User: What is the target?

Model: It is a sensory transduction regulator from Streptomyces, or possibly one domain of that protein.

User: Here is the target sequence: MFDATGEALCRAAAIRLGGALRVLAARAGLSERYETVAAGVGHLAACLDGGELDVEVLGSAFAANWNLSEMYPAELPGREFFRVGLKIVFVVLVLTRPDQQVAPAQGLEFALNAADAWPSEVRIDSFTRLADFELACQVEAEDRLITAGLSALRELAEAQADQYRRAAASLVG

And here is the starting design, a 71-residue minibinder: MSREELIRELVRYKRDETRQFFRDFAEGQGKSEEEIEAWQDRMDDEVDELNKEALEYYTDEDLEEELRRYR

In silico complex, binder last:
């Protein structure tokens, strides 16, 4: 409730990791259920600058997110990223409640942990480890929020999501 | 408990948990009790099916561990 900056940064993390989660869900045959989750994340992205929250969209996203992580086949690469990455979505949804039971730092920690579980090297700018890229994303997101505001944070998160998408496309290819 | 009984119990616990999560959202947004109940009526079967499908991926050990979280 009292950490609006942290909440915005968690929403941004959910947006950027969503770039990879969508690709992995599609490979696993989970697109329909994941897109209900992604609609919730997209709604939160659209509301970063103060839009009204749609309880129906968020409730449906919560229902679809429950246990989705366990449906990802163990033999497909990226399983642990998928499992841990969906915890960020859970944190972000919980943070919209009036009496928050989690800290935004948990969501950011889950993002780092998910990226650290990426099973291969990446090629994103000078980064070869997705965890190092994620840490840089978190630093950049905080700076962008402070210097340029919520709309700029949203644009940055969407650009970072494209980099996550490409990493996931390379992993499954 | 048999595997089928474990899944049935977990589906019930998880449905109840999803109802509470939605209620907390909806009350925070000023939704009426009628609106909350309508959502629950609309979503109960779907939530049950989502949980059942996911829980079929669990081992028996994972199911028992998960049940302990509710008891």
């Amino acid at each position: 409730m009292f950490d609006a900056t942290g909440e915005a940064l968690c929403r941004a993390a959910a947006i950027r990791l969503g770039g990879a989660l969508r690709v992995l869900a599609a490979r696993a045959g989970l697109s329909e259920r994941y897109e209900t989750v992604a609609a919730g994340v997209g709604h939160l992205a659209a509301c970063l600058d103060g839009g009204e929250l749609d309880v129906e969209v968020l409730g449906s996203a919560f229902a679809a997110n429950w246990n989705l992580s366990e449906m990802y086949p163990a033999e497909l690469p990226g399983r642990e990223f998928f499992r841990v990455g969906l915890k960020i979505v859970f944190v972000v949804l919980v943070l919209t409640r009036p009496d928050q039971q989690v800290a935004p730092a948990q969501g950011l920690e889950f993002a780092l942990n998910a990226a650290d579980a990426w099973p291969s090297e990446v090629r994103i700018d000078s980064f070869t480890r997705l965890a190092d890229f994620e840490l840089a994303c978190q630093v950049e997101a905080e700076d962008r929020l402070i210097t340029a505001g919520l709309s700029a944070l949203r644009e940055l998160a969407e650009a970072q999501a494209d980099q996550y998408r490409r990493a996931a496309a390379s992993l499954v290819g | 408990m048999s595997r089928e009984e474990l899944i049935r119990e977990l589906v019930r616990y998880k449905r109840d948990e999803t109802r509470q999560f939605f209620r907390d959202f909806a009350e925070g947004q000023g939704k009426s009790e009628e609106e909350i109940e309508a959502w629950q009526d609309r979503m109960d079967d779907e939530v049950d099916e989502l949980n059942k499908e996911a829980l079929e991926y669990y081992t028996d050990e994972d199911l028992e561990e998960e049940l302990r979280r509710y008891r």

Where is the site?

Model: It is mostly helical. One target helix presents Val55, Glu56, Leu58, Gly59, Ser60, Phe62, Ala63 and Ala64, followed by Trp66 and Asn67 in a loop, then Glu70 and Met71. Around these lie the target's Arg33, Thr36, Glu52, Leu53, Leu93, Thr96 and Arg97. The binder meets this surface mainly with its first two helices. All structures and binding outcomes here are computed predictions, not measurements.

User: What does N51I/Y57L do to the binder's affinity for the target?

Model: Both positions are in binder helix 2, where Asn51 grazes the target's Trp66 and Asn67, and Tyr57 rests on its Met71. Predicted affinity falls relative to the starting design, which remains the parent sequence, the one each mutant is built from. The mutant has no reliable modelled placement, and the effects of the two mutations cannot be separated.

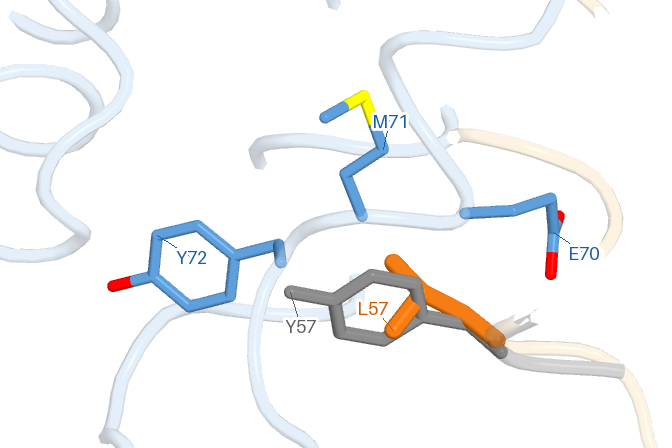
Y57L overlaid on the parent's pose, with the old side chain gray, the new one orange, and target Glu70, Met71 and Tyr72 blue. Dashes in these pictures mark polar contacts in a single prediction; some don't hold up in repeat predictions, and the text doesn't count them.

User: Does binding survive Y57W intact?

Model: This enlarges the ring that lies against target Met71. No, predicted binding weakens, and the parent keeps Tyr57. Where the tryptophan would sit is uncertain, but being aromatic is apparently not enough here.

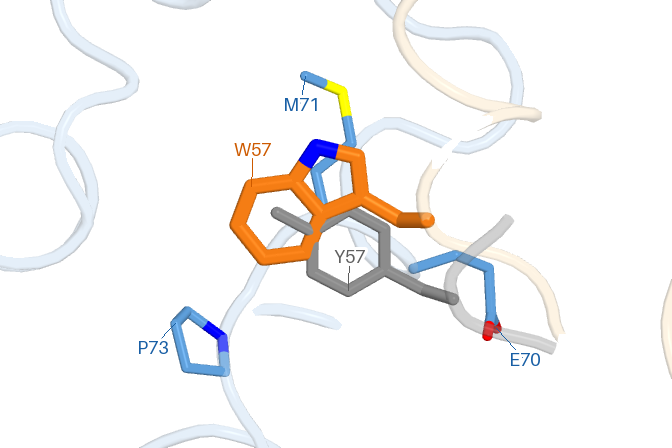
Y57W beside target Glu70, Met71 and Pro73.

User: Does F22S/E53K make the binder less effective?

Model: Phe22, in binder helix 1, contacts target Val55 and Gly59. Glu53, in helix 2, forms a salt bridge with target Arg33 and touches target Met71. Yes, the mutant is predicted to bind less effectively and is dropped. Its contacts are unresolved. Serine may leave a nonpolar patch uncovered, and lysine may repel the arginine.

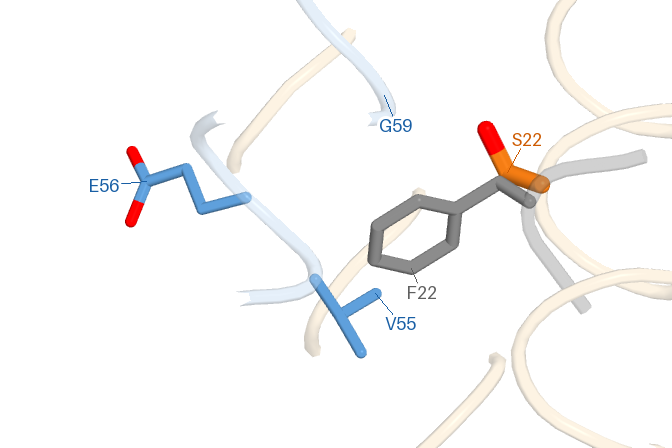
F22S with target Val55, Glu56 and Gly59.

User: What's the binding outcome of K14Y/A54H?

Model: Lys14, in binder helix 1, lies along target Trp66 and Asn67, while Ala54, in helix 2, sits against target Asn67 and Met71. The prediction is a reduction, so the parent stands. Histidine could crowd a space suited to alanine, but without a dependable structure the tyrosine is equally suspect.

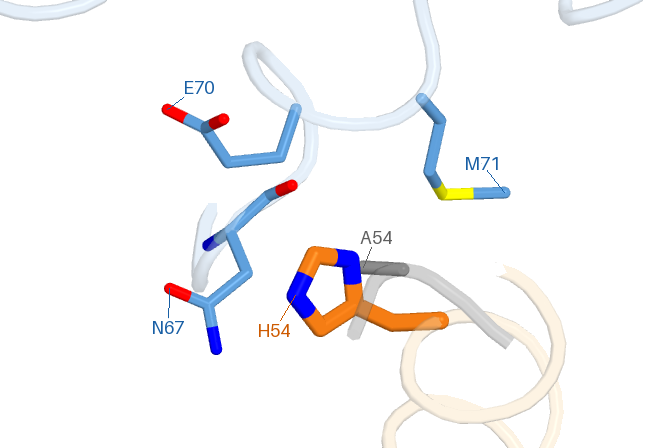
A54H near target Asn67, Glu70 and Met71.

User: What does T18E do to affinity?

Model: Thr18, in binder helix 1, leans on target Phe62. The mutation lowers predicted affinity and is not kept. No clear binding geometry emerges, though burying a carboxylate against a nonpolar ring would plausibly be costly.

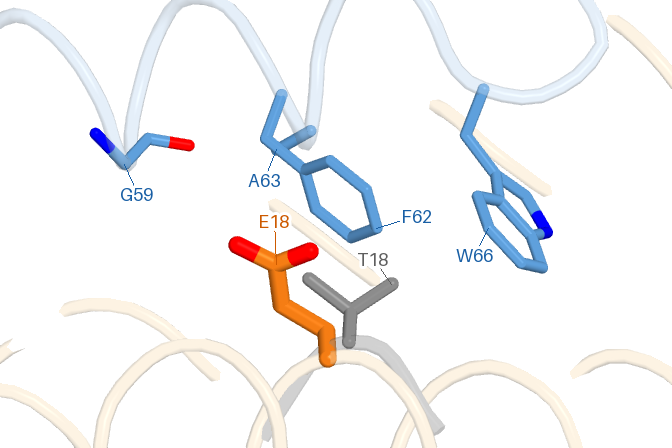
T18E with target Gly59, Phe62, Ala63 and Trp66.

User: Does binding come through E17Q/N51R intact?

Model: Glu17, in binder helix 1, touches target Trp66, and the binder's Asn51 only skims that same loop. No, binding is expected to weaken, and the parent is unchanged. The mutant cannot be placed with confidence, and the old contacts do not explain the loss.

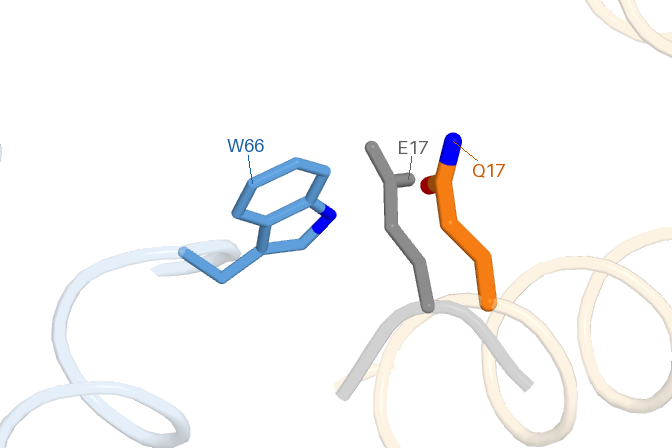
E17Q next to target Trp66.

User: Does E53L render the binder less effective?

Model: This replaces just the glutamate that pairs with target Arg33 and touches target Met71. Yes, modelled binding is less effective, so Glu53 stays. The leucine's contacts are unknown, but both it and the earlier lysine remove the negative charge, which suggests the salt bridge matters.

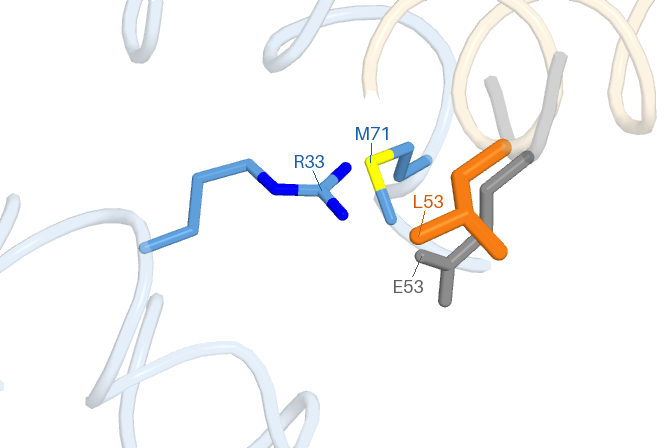
E53L overlaid on the parent's pose, with target Arg33 and Met71.

User: What's the outcome for K14L/L50I?

Model: The binder's Lys14 meets target Trp66 and Asn67, and Leu50, in helix 2, meets target Arg33 and Ala63. There is no meaningful shift in predicted binding, and the parent is retained. The modelled arrangement is unreliable. Leucine may stand in for lysine's hydrocarbon stem and isoleucine for leucine, or opposing effects may cancel.

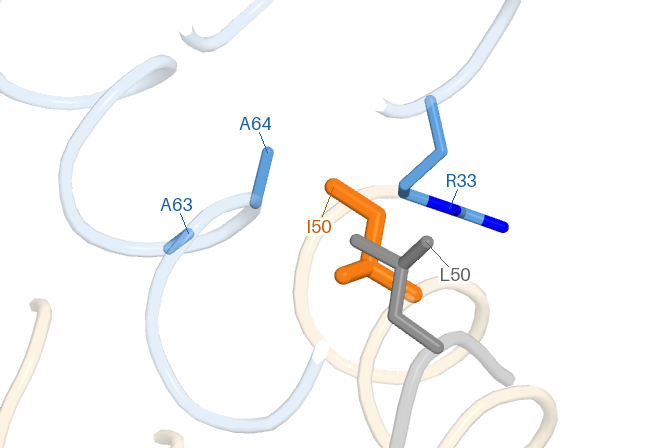
L50I with target Arg33, Ala63 and Ala64.

User: What does D24E/L50Y do to affinity?

Model: Asp24, in binder helix 1, makes a salt bridge with target Arg97, while the binder's Leu50 contacts target Arg33 and Ala63. The pair lowers predicted affinity and is set aside. Glutamate keeps the charge, but its extra length might misalign the bridge. With no trustworthy pose, neither mutation can be singled out.

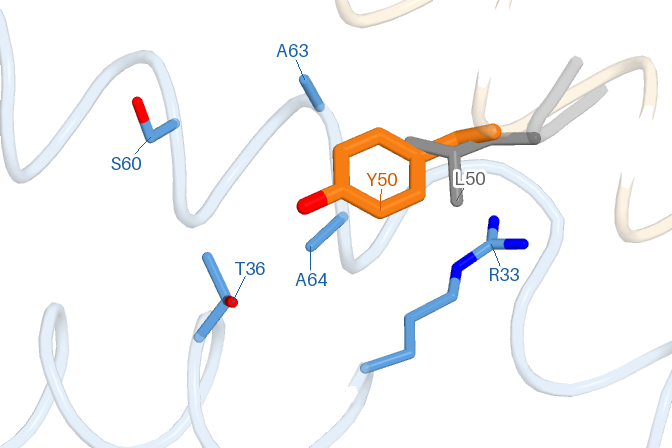
L50Y among target Arg33, Thr36, Ser60, Ala63 and Ala64.

User: Does binding survive N51D/A54L?

Model: The binder's Asn51 brushes target Trp66 and Asn67, and its Ala54 fits against target Asn67 and Met71. Computed binding weakens, so neither mutation is adopted. The new contacts are uncertain. Both mutants that enlarge residue 54 fare worse, hinting at limited room, although each carries a second mutation.

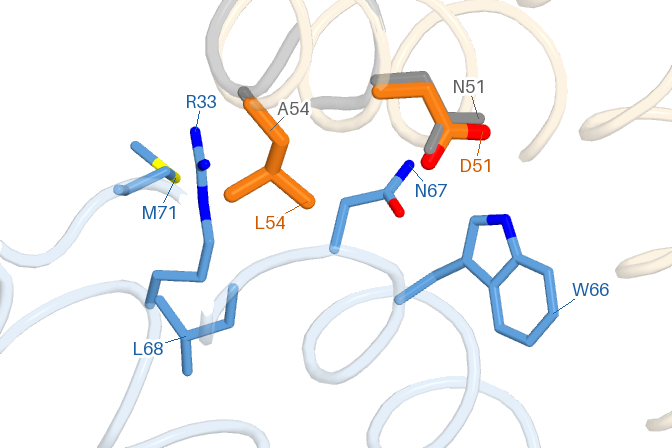
N51D/A54L overlaid on the parent's pose, with target Arg33, Trp66, Asn67, Leu68 and Met71.

User: Does L50P leave the binder less effective?

Model: This again replaces the leucine facing target Arg33 and Ala63. Yes, it is predicted to bind less well, and the parent stands. No convincing complex is modelled, but proline lacks the backbone NH needed for helical hydrogen bonding and probably distorts helix 2.

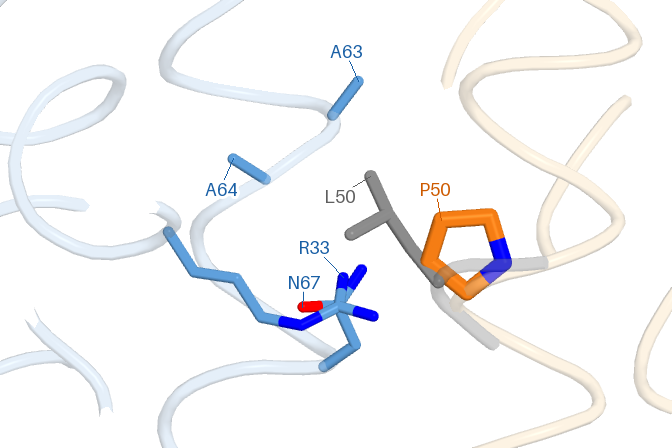
L50P beside target Arg33, Ala63, Ala64 and Asn67.

User: What's the binding outcome of F25I/W39I?

Model: Phe25, in binder helix 1, contacts target Val55, Leu58, Thr96 and Arg97. Trp39, in helix 2, covers target Glu56 and Gly59. The prediction is a large improvement, and this mutant becomes the parent sequence.

Ile25 rests on target Val55, and Ile39 hardly reaches target Glu56. Elsewhere, the binder's Phe21 gains target Leu58 and Gly59 while losing Val94, its Gln29 hydrogen bonds to the backbone of target Leu53, and its Ala54 leaves target Met71. Removing bulky rings may let helix 1 seat better, though neither mutation is tested alone.

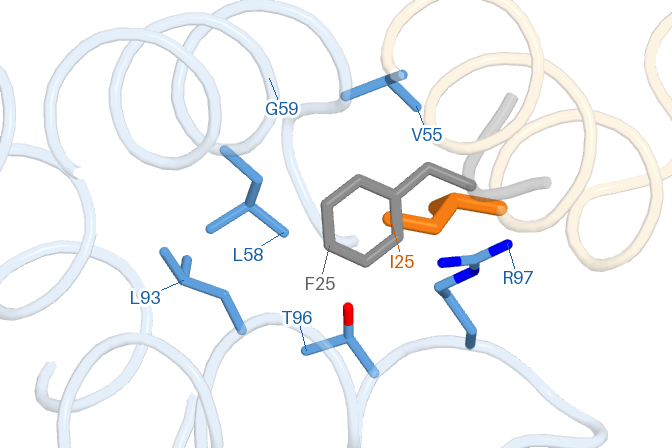
F25I with target Val55, Leu58, Gly59, Leu93, Thr96 and Arg97.

User: What does F21V do to this parent's affinity?

Model: Phe21, in binder helix 1, nestles among target Leu58, Gly59, Phe62, Leu93 and Arg97. Valine lowers predicted affinity, so Phe21 stays. Of those partners, Val21 reaches only Phe62, probably leaving the pocket underfilled. Added contacts, from binder Ile39 to target Val55 and from binder Ala54 to target Met71, evidently do not compensate.

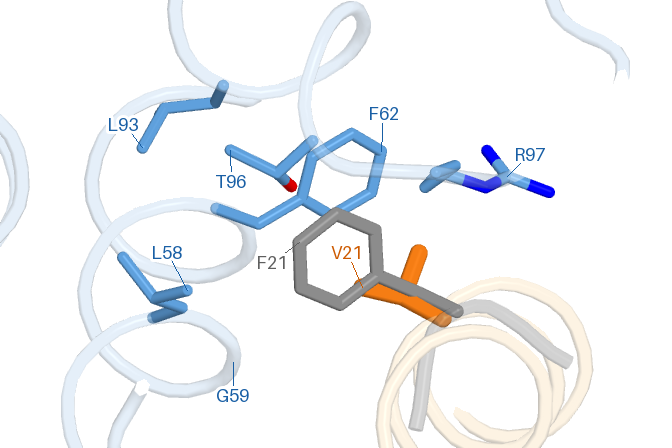
F21V among target Leu58, Gly59, Phe62, Leu93, Thr96 and Arg97.

User: Does binding survive L50Y/L55M intact?

Model: The binder's Leu50 now touches target Arg33, Ala63 and Ala64, with a backbone hydrogen bond to that arginine. Leu55, also in helix 2, has no consistent target contact. Yes, and predicted binding improves, making this the parent sequence.

Tyr50 keeps the leucine's interactions and also contacts and hydrogen bonds to target Thr36. Met55 reaches target Trp66. The binder's Glu17, Ile39 and Met43 pick up target Phe62, Val55 and Gly59, respectively, while its Phe22 draws away from the latter two. The longer reach of either new side chain may help. Tyr50 also appears in D24E/L50Y, which fares worse, so the companion mutation or the different parent presumably matters.

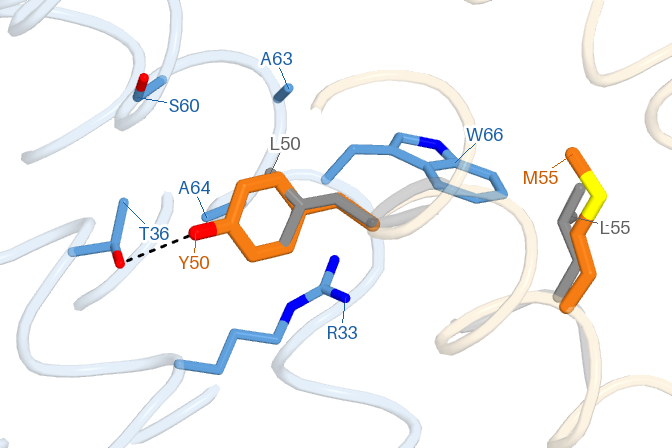
L50Y/L55M with target Arg33, Thr36, Ser60, Ala63, Ala64 and Trp66.

User: Does F22M render the binder less effective?

Model: In this parent, the binder's Phe22 makes only glancing contact with target Val55. No, the mutant is predicted to bind more effectively and is carried forward. Met22 settles against target Val55 and Gly59. The binder's Ile25 gains target Leu58 and sits clear of target Arg97, while its Ile39 and Met43 give up Val55 and Gly59. Flexible methionine probably follows this surface better than a rigid ring, while offering nonpolar bulk that the earlier serine lacks.

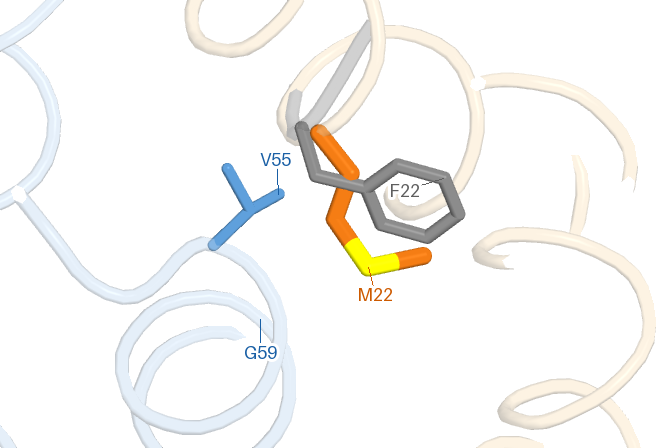
F22M beside target Val55 and Gly59.

User: Which design ranks highest overall?

Model: The one carrying F22M/F25I/W39I/L50Y/L55M, which has a confidently modelled interface and is predicted to bind far better than the start.

Its sequence is: MSREELIRELVRYKRDETRQFMRDIAEGQGKSEEEIEAIQDRMDDEVDEYNKEAMEYYTDEDLEEELRRYR

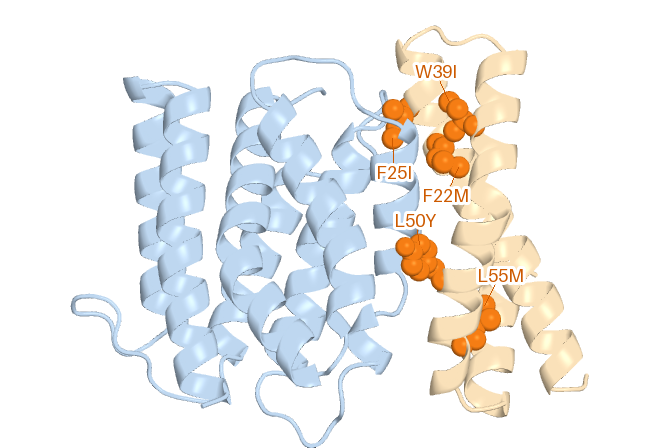
The whole final complex, with the target pale blue, the binder pale orange, and side chains that differ from the start as orange spheres.

User: What does this target want from a binder?

Model: On binder helix 1, the predictions favor a large aromatic, Phe21, in the pocket formed by target Leu58, Phe62 and Leu93. Beside it they favor flexible, nonpolar Met22 over target Val55 and Gly59, and isoleucines at 25 and at 39 in helix 2, taken as a pair, over bulky rings.

Further along helix 2, they favor Tyr50 reaching target Thr36 together with Met55 on target Trp66, a small residue such as Ala54, and Tyr57 against target Met71. Charge pairs border this core: binder Asp24, Lys31, Arg42 and Glu53 meet target Arg97, Glu52, Glu56 and Arg33, respectively, though only Glu53 is tested alone.

In the binder, the predictions argue against shrinking Phe21, placing an acid at 18, removing the acid at 53, and putting proline at 50 or tryptophan at 57. More tentatively, since the evidence comes from paired mutations, they disfavor serine at 22, lengthening Asp24 and adding bulk at 54.